# Tuning a nanobody against toxin RelG

RelG is the toxin of a bacterial toxin–antitoxin pair. The site in question is a largely helical patch near its N-terminus, where aromatic side chains lie among lysines, arginines and glutamates.

Target sequence: MKYEVDYPEKIFKRDFRPLSPEIRKKIKKLIEDEIAFNPFKVGKPLSGNLKGYRSFRTKDCRIVYRINIAEHKIIPASVGYRKDVYDKIPLDLL

Starting nanobody (VHH): DVQLQASGGGSVQAGGSLRLSCVASQNLDDDYLLGWYRQVPGSQRERVALIFGDDTFYAGSVEGRFTISRDNAKNSIYLQMNNLKPEDSAVYYCRADDEGDYWGQGTQVTVSS

A model of the two together, with the target as the first chain:
Amino acid sequence: MKYEVDYPEKIFKRDFRPLSPEIRKKIKKLIEDEIAFNPFKVGKPLSGNLKGYRSFRTKDCRIVYRINIAEHKIIPASVGYRKDVYDKIPLDLL
Amino acid sequence: DVQLQASGGGSVQAGGSLRLSCVASQNLDDDYLLGWYRQVPGSQRERVALIFGDDTFYAGSVEGRFTISRDNAKNSIYLQMNNLKPEDSAVYYCRADDEGDYWGQGTQVTVSS
């Protein structure tokens, strides 16, 4: 059953705005059409300060998200070009 | 500074439709993050829909029922609300966010069962 996607308020201005329109559209589709359908299998778990988050990668893009099982939601925490995402993963994920 | 004027609220029975409008005092180019939020008294304001360039984002509770759109020639943002439910009752606020963060005055939507 598809997970609901709950975009945090800050992700739009911080992460989506700097991206080209083409990459924004691609990331939105990956979240909603790939990650949301199988969030435990498509992303790899992260460790350390990002324990509890998962990372999904393509050749162009990286998406960091977490899963709220109780509410049946995924929460994208950071998105961007593949090379930039490590520097932008914020501890302030709302 | 951008000023936003929201309108189009009202009372409707469950299953009905409403169209909200928000007129800005100046151009809203593709760099603006434009949206609609709603608030029930005693609760935090929640995001309903956003439009950013050509991309739209919806809260799960309204997806498939609500449609956000924009008309740059009229400096306007719209929210088409279909198949309304009592839980959609709230004050709806439009928002434009760029270098500044601007909010409309709100328009009341009341859905009776």

Residues are numbered sequentially along each chain, not by an antibody scheme. Every structure and binding outcome here is computed, and none has been measured. Each mutant is built from and compared with the incumbent, the best design so far.

## 1. D31S and Y32F

Together, these CDR1 swaps are predicted to be advantageous. The nanobody's D31 makes a backbone hydrogen bond to target R17, whereas S31 only grazes that residue. Position 32 has no lasting contact with RelG as either tyrosine or phenylalanine. The contacts do not explain the gain, and neither swap can take sole credit. Both are carried into the new incumbent.

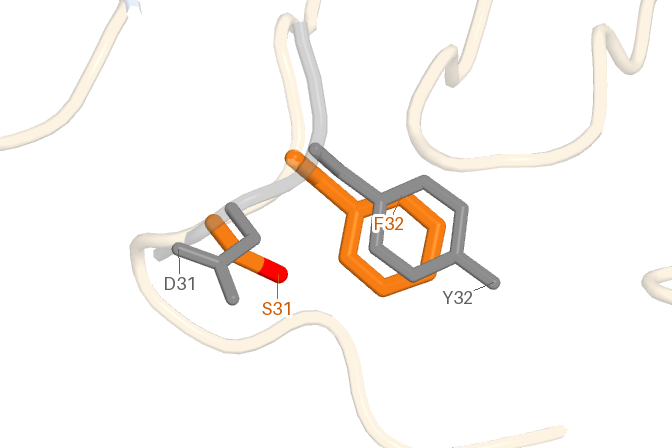
D31S and Y32F, with no target residue near enough to draw; close-ups show old side chains in gray, new ones in orange and target residues in blue. These views use one predicted model apiece and draw its polar contacts as dashes; some don't hold up in repeat predictions, and the text doesn't count them.

## 2. S31D and F32W

With S31D and F32W, predicted affinity decreases. Returning aspartate to nanobody position 31 restores the backbone bond to target R17, while W32 stays as uninvolved with RelG as F32. Regaining a hydrogen bond is evidently no guarantee of a better design, though the cost could lie with either swap. The incumbent stands.

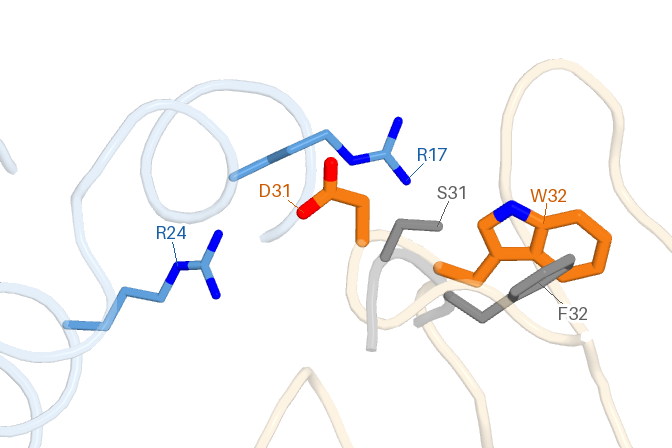
S31D and F32W with target R17 and R24.

## 3. F52D and R95K

This pair is predicted to be severely damaging. In the incumbent, F52 of CDR2 rests against target F16, R17 and R24, and R95 of CDR3 forms a salt bridge with target E9. The mutant cannot be placed reliably on RelG. Aspartate removes a broad nonpolar face, and lysine keeps the charge of arginine but changes its reach and bonding geometry. Either could be responsible, and neither is kept.

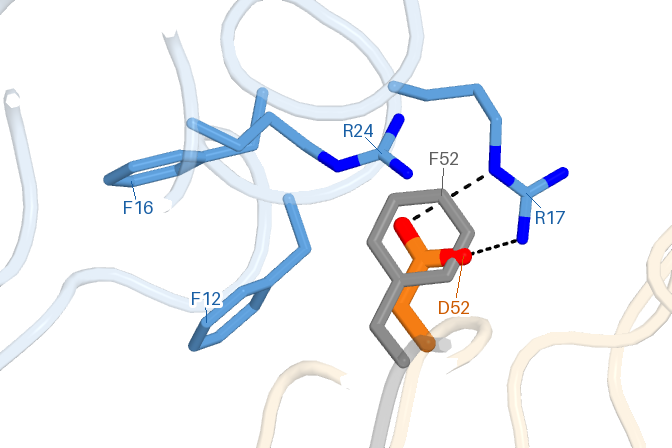
F52D with target F12, F16, R17 and R24.

## 4. F57M

On its own, F57M is predicted to be very harmful. The nanobody's F57, in CDR2, nestles against target Y7, F12 and K28, but with methionine no trustworthy complex emerges. Methionine is also hydrophobic, so the inference is that this aromatic patch needs more than a greasy partner, probably the shape of a flat, rigid ring. F57 stays.

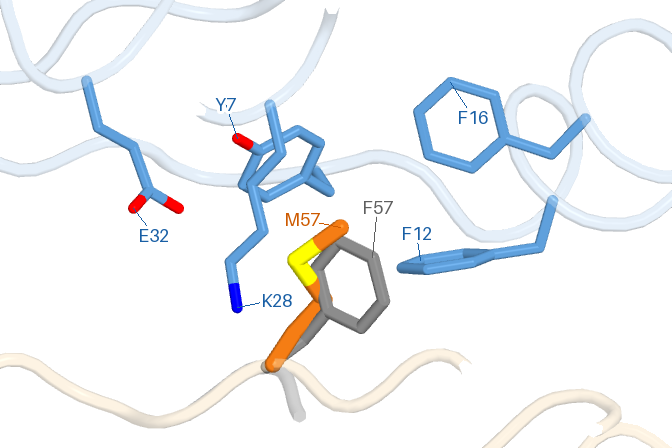
F57M with target Y7, F12, F16, K28 and E32.

## 5. D97I

Predicted affinity falls sharply with D97I. In CDR3, D97 lies against target K13, forms a salt bridge with it and bonds through its backbone to target R17. Isoleucine merely brushes target E9 and K13.

The change spreads. The nanobody's R47 gains a salt bridge with target D6 but leaves target F12, its F52 trades target R24 for F12, and its D55 loses a salt bridge with target K25. A new backbone bond from its D98 to target K13 does not compensate. The charge on D97 probably helps hold the interface in register, and it is retained.

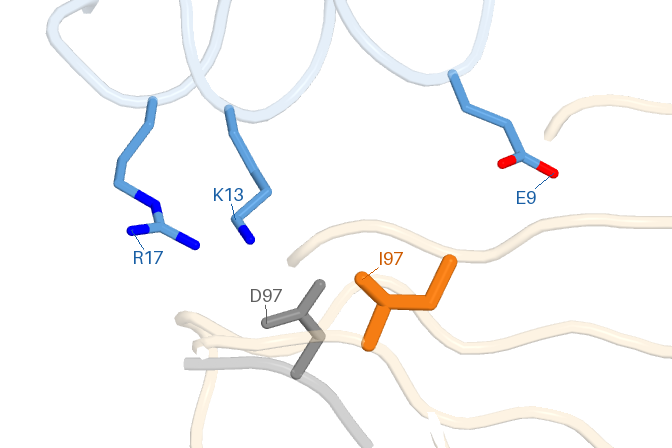
D97I with target E9, K13 and R17.

## 6. D54Y and F57L

These CDR2 swaps are predicted to be strongly damaging. The incumbent's D54 only skims target K25, while its F57 is seated against target Y7, F12 and K28. The mutant's binding mode is too uncertain to read. Losing the ring at 57 is the likelier cause, given the methionine result, but D54Y is not tested separately. Both are dropped.

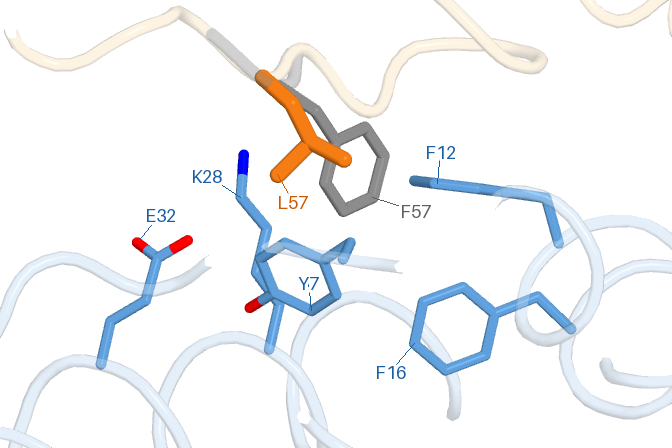
F57L with target Y7, F12, F16, K28 and E32.

## 7. L33E and D97Y

Combining L33E with D97Y brings a large decrease in predicted affinity. The nanobody's L33, in CDR1, leans on target F12, and its D97 engages target K13 and R17. No dependable arrangement is found for the mutant. Glutamate would put a charge beside a nonpolar ring, and tyrosine would give up the salt bridge with K13, so both are plausible liabilities. The incumbent is unchanged.

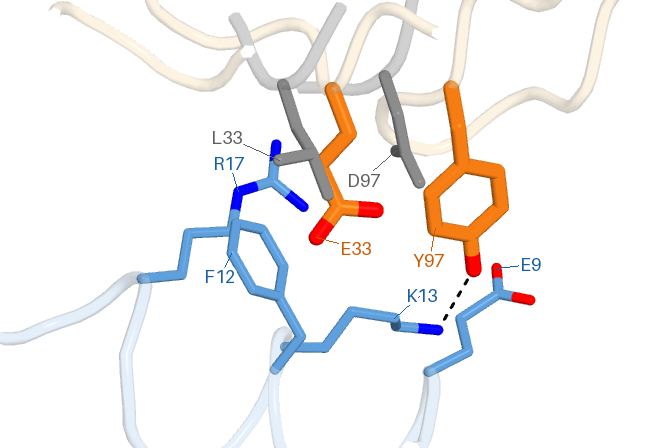
D97Y and L33E with target E9, F12, K13 and R17.

## 8. F52W and T56V

This CDR2 pair is predicted to be helpful. The nanobody's W52 keeps the contacts that F52 makes with target F16, R17 and R24, and also reaches target F12. V56 preserves the backbone hydrogen bond from T56 to target K28, which needs no side-chain hydroxyl. Elsewhere, the nanobody's D97 gains a salt bridge with target R17.

The larger ring plausibly covers more of the surface formed by the target's phenylalanines and arginine stems, although this mutant cannot separate its effect from that of valine. Both swaps join the incumbent.

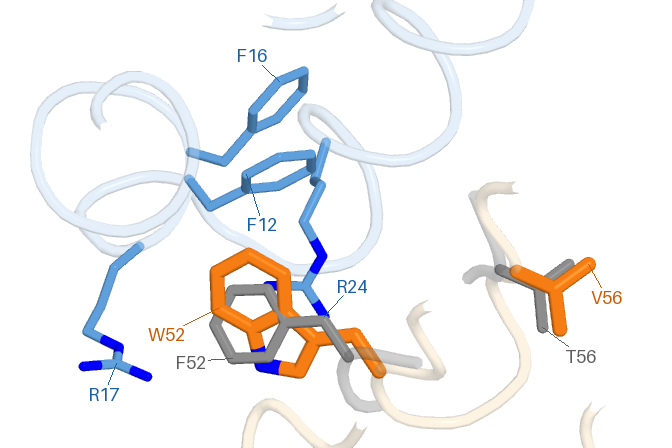
F52W and T56V with target F12, F16, R17 and R24.

## 9. D55N and F57M

Together, D55N and F57M are predicted to be highly harmful. The incumbent's D55, in CDR2, forms salt bridges with target R24 and K25 and lies against K28, and its F57 still meets target Y7, F12 and K28. The mutant has no credible placement. Asparagine removes the charge those bridges need, but F57M is already very damaging alone in an earlier incumbent, so little can be learned about position 55. Neither swap is adopted.

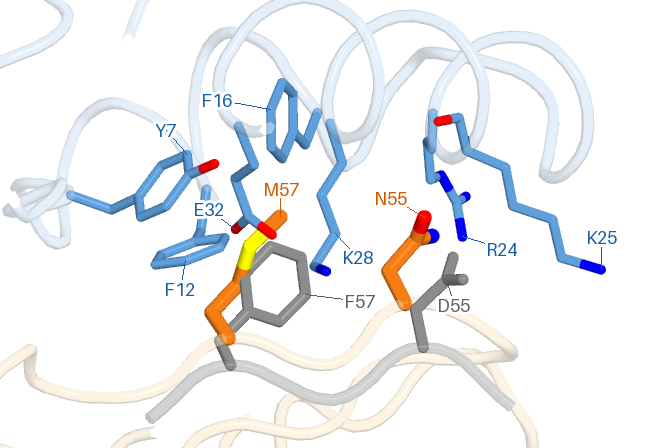
F57M and D55N with target Y7, F12, F16, R24, K25, K28 and E32.

## 10. D97R

The swap D97R is predicted to be severely damaging. The nanobody's D97 now pairs with both target K13 and R17, and with arginine the complex can no longer be modelled with confidence. A positive side chain would likely repel the very residues that aspartate attracts. Along with the isoleucine and tyrosine mutants, this suggests a need for negative charge here, and D97 remains.

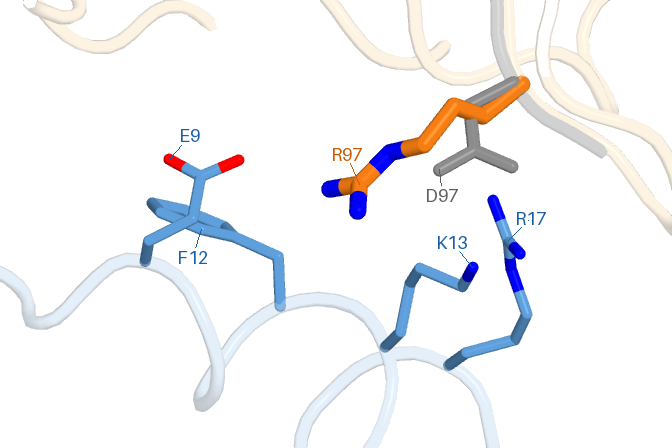
D97R laid onto the incumbent's pose, with target E9, F12, K13 and R17.

## 11. W52Y

Predicted affinity decreases with W52Y. Tyrosine at this nanobody position still touches target R17 and R24 but loses tryptophan's hold on target F12 and F16. New contacts from the nanobody's L33 to target K13, and from its D55 to target K25, do not make up the difference. The smaller, hydroxyl-tipped ring seems less able to span both the arginines and the phenylalanines. W52 is kept.

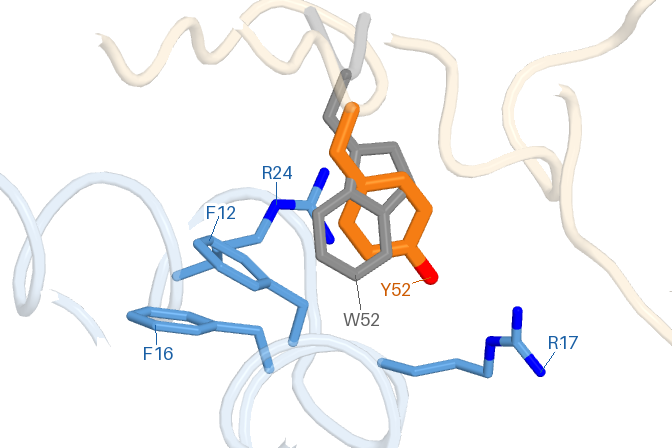
W52Y with target F12, F16, R17 and R24.

## 12. W52Q

With W52Q, the drop in predicted affinity is steep. Glutamine touches target F12 and R24 and hydrogen-bonds to the F12 backbone, but gives up tryptophan's contacts with target F16 and R17. The nanobody's framework residues Y37 and R47 lose their packing against target E9 and F12, respectively, and its D97 comes near the like charge of E9.

The nanobody's F57 picks up target F16, and its G60 makes a backbone bond to target E4, without rescuing the mutant. New polar bonds appear to be a poor substitute for a broad aromatic face, so the incumbent holds.

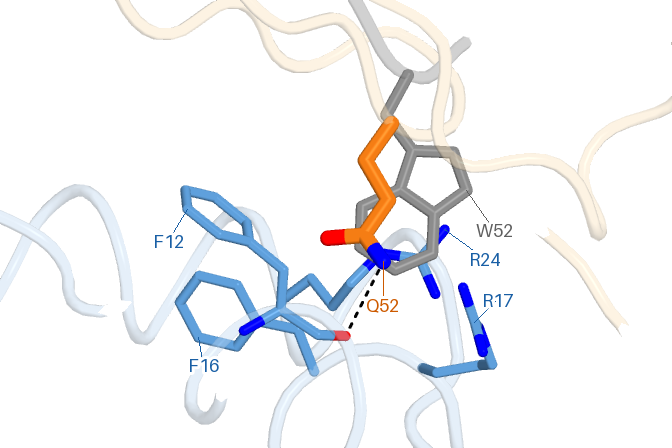
W52Q with target F12, F16, R17 and R24.

## 13. L33I and F57V

These swaps are predicted to be very harmful. The nanobody's L33 sits against target F12, whereas I33 makes only glancing contact with target F12 and R17. V57 still reaches target Y7, F12 and K28, as F57 does. However, the nanobody's W52 slips off F12, and its D55 loses its salt bridges with target R24 and K25.

Touching the same neighbours is not the same as fitting them. The smaller valine may seat CDR2 differently, or the branching of isoleucine may contribute. Both are discarded.

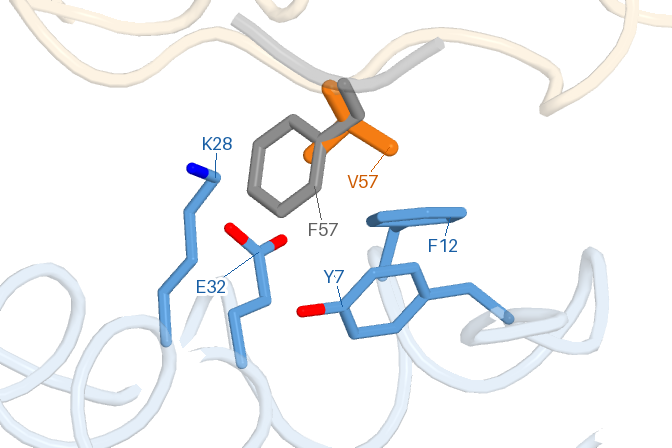
F57V with target Y7, F12, K28 and E32.

## 14. L50D and D55G

Predicted affinity decreases greatly when L50D accompanies D55G. In the incumbent's CDR2, L50 presses against target F12, and D55 pairs with target R24 and K25. The mutant yields no convincing complex. One swap would set a charge against a nonpolar ring, and the other strips out a salt-bridging side chain and may loosen the loop. Their shares of the loss are unknown, and neither goes forward.

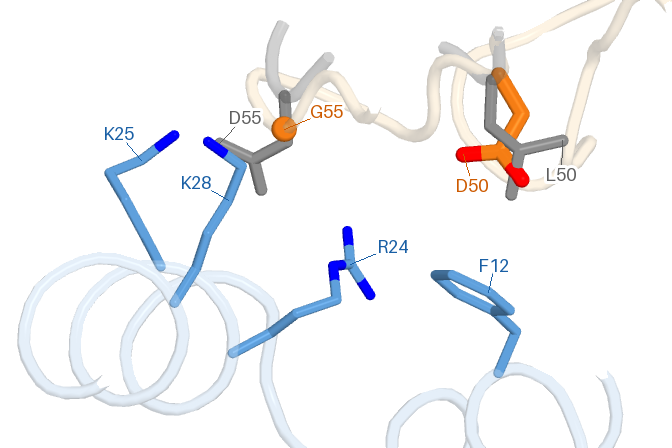
D55G and L50D laid onto the incumbent's pose, with target F12, R24, K25 and K28.

## 15. S31D and D55R

This combination is predicted to be strongly damaging. The incumbent's S31 hardly meets target R17, while its D55 sits among target R24, K25 and K28. Where the mutant would bind is left unresolved. Arginine facing this positive cluster is the likelier problem, since earlier designs with D31 do form a modelled complex. The incumbent keeps S31 and D55.

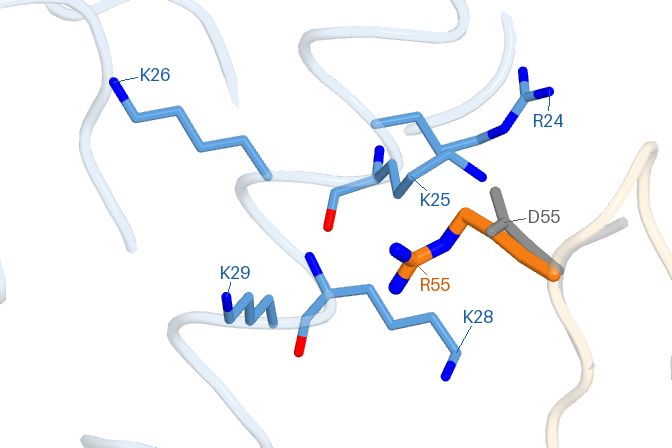
D55R laid onto the incumbent's pose, with target R24, K25, K26, K28 and K29.

## 16. L50Y

The single swap L50Y is predicted to be highly harmful. The nanobody's L50 fits against target F12, and tyrosine leaves the complex without a reliable orientation. Its R47, W52 and F57 also gather around F12, so there may be no room for a larger ring with a polar tip. Leucine stays.

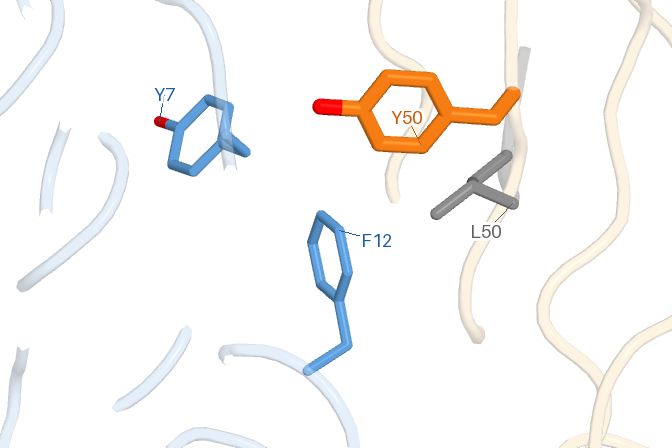
L50Y with target Y7 and F12.

## 17. D98K

With D98K, predicted affinity increases. This CDR3 position makes a backbone hydrogen bond to target R17 as either aspartate or lysine, so the contacts do not explain the gain. Unlike its neighbour D97, D98 has no salt bridge to lose, which may be why its charge can be reversed. The swap is carried forward.

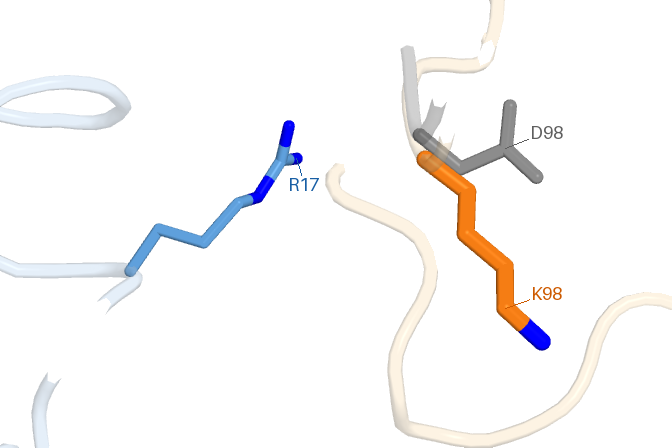
D98K with target R17.

## What RelG wants from a binder

The best design overall is mutant 17, which carries D31S, Y32F, F52W, T56V and D98K. It is predicted to bind far better than the starting nanobody, with a confidently modelled interface.

Final sequence: DVQLQASGGGSVQAGGSLRLSCVASQNLDDSFLLGWYRQVPGSQRERVALIWGDDVFYAGSVEGRFTISRDNAKNSIYLQMNNLKPEDSAVYYCRADKEGDYWGQGTQVTVSS

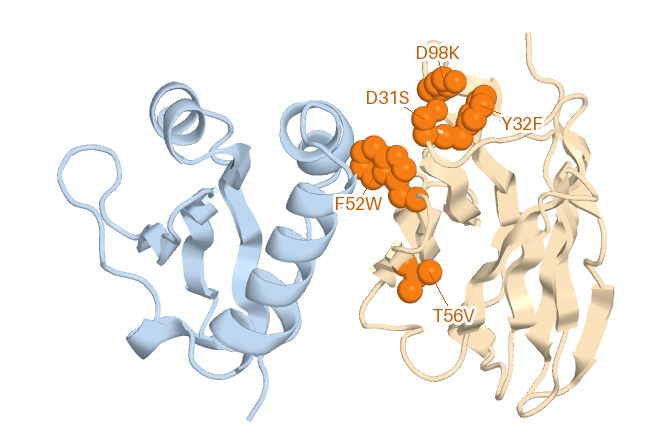
The final complex, with RelG in pale blue, the nanobody in pale orange and side chains that differ from the start as orange spheres.

The predictions favor a closely fitted hydrophobic centre around target F12. On the nanobody, that means tryptophan at 52 to span target F12, F16, R17 and R24, phenylalanine at 57 against target Y7, F12 and K28, and a compact leucine at 50.

Around this centre, they favor complementary charges. The nanobody's D97 pairs with target K13 and R17, and its D55 with target R24 and K25, although position 55 is only ever changed alongside another. Target E9 is met by the nanobody's R47 and R95 and hydrogen-bonded by its Y37, an arrangement no mutant tests in isolation. Nanobody positions 56 and 98 bond through their backbones and accept different side chains.

The predictions argue against losing the ring at 57, shrinking W52, putting a bulky or charged residue at 50, or removing the negative charge at 97 and probably at 55. They also caution against choosing by net charge alone: on this lysine- and arginine-rich face, a positive side chain is disfavored at nanobody position 97 yet favored next door at 98.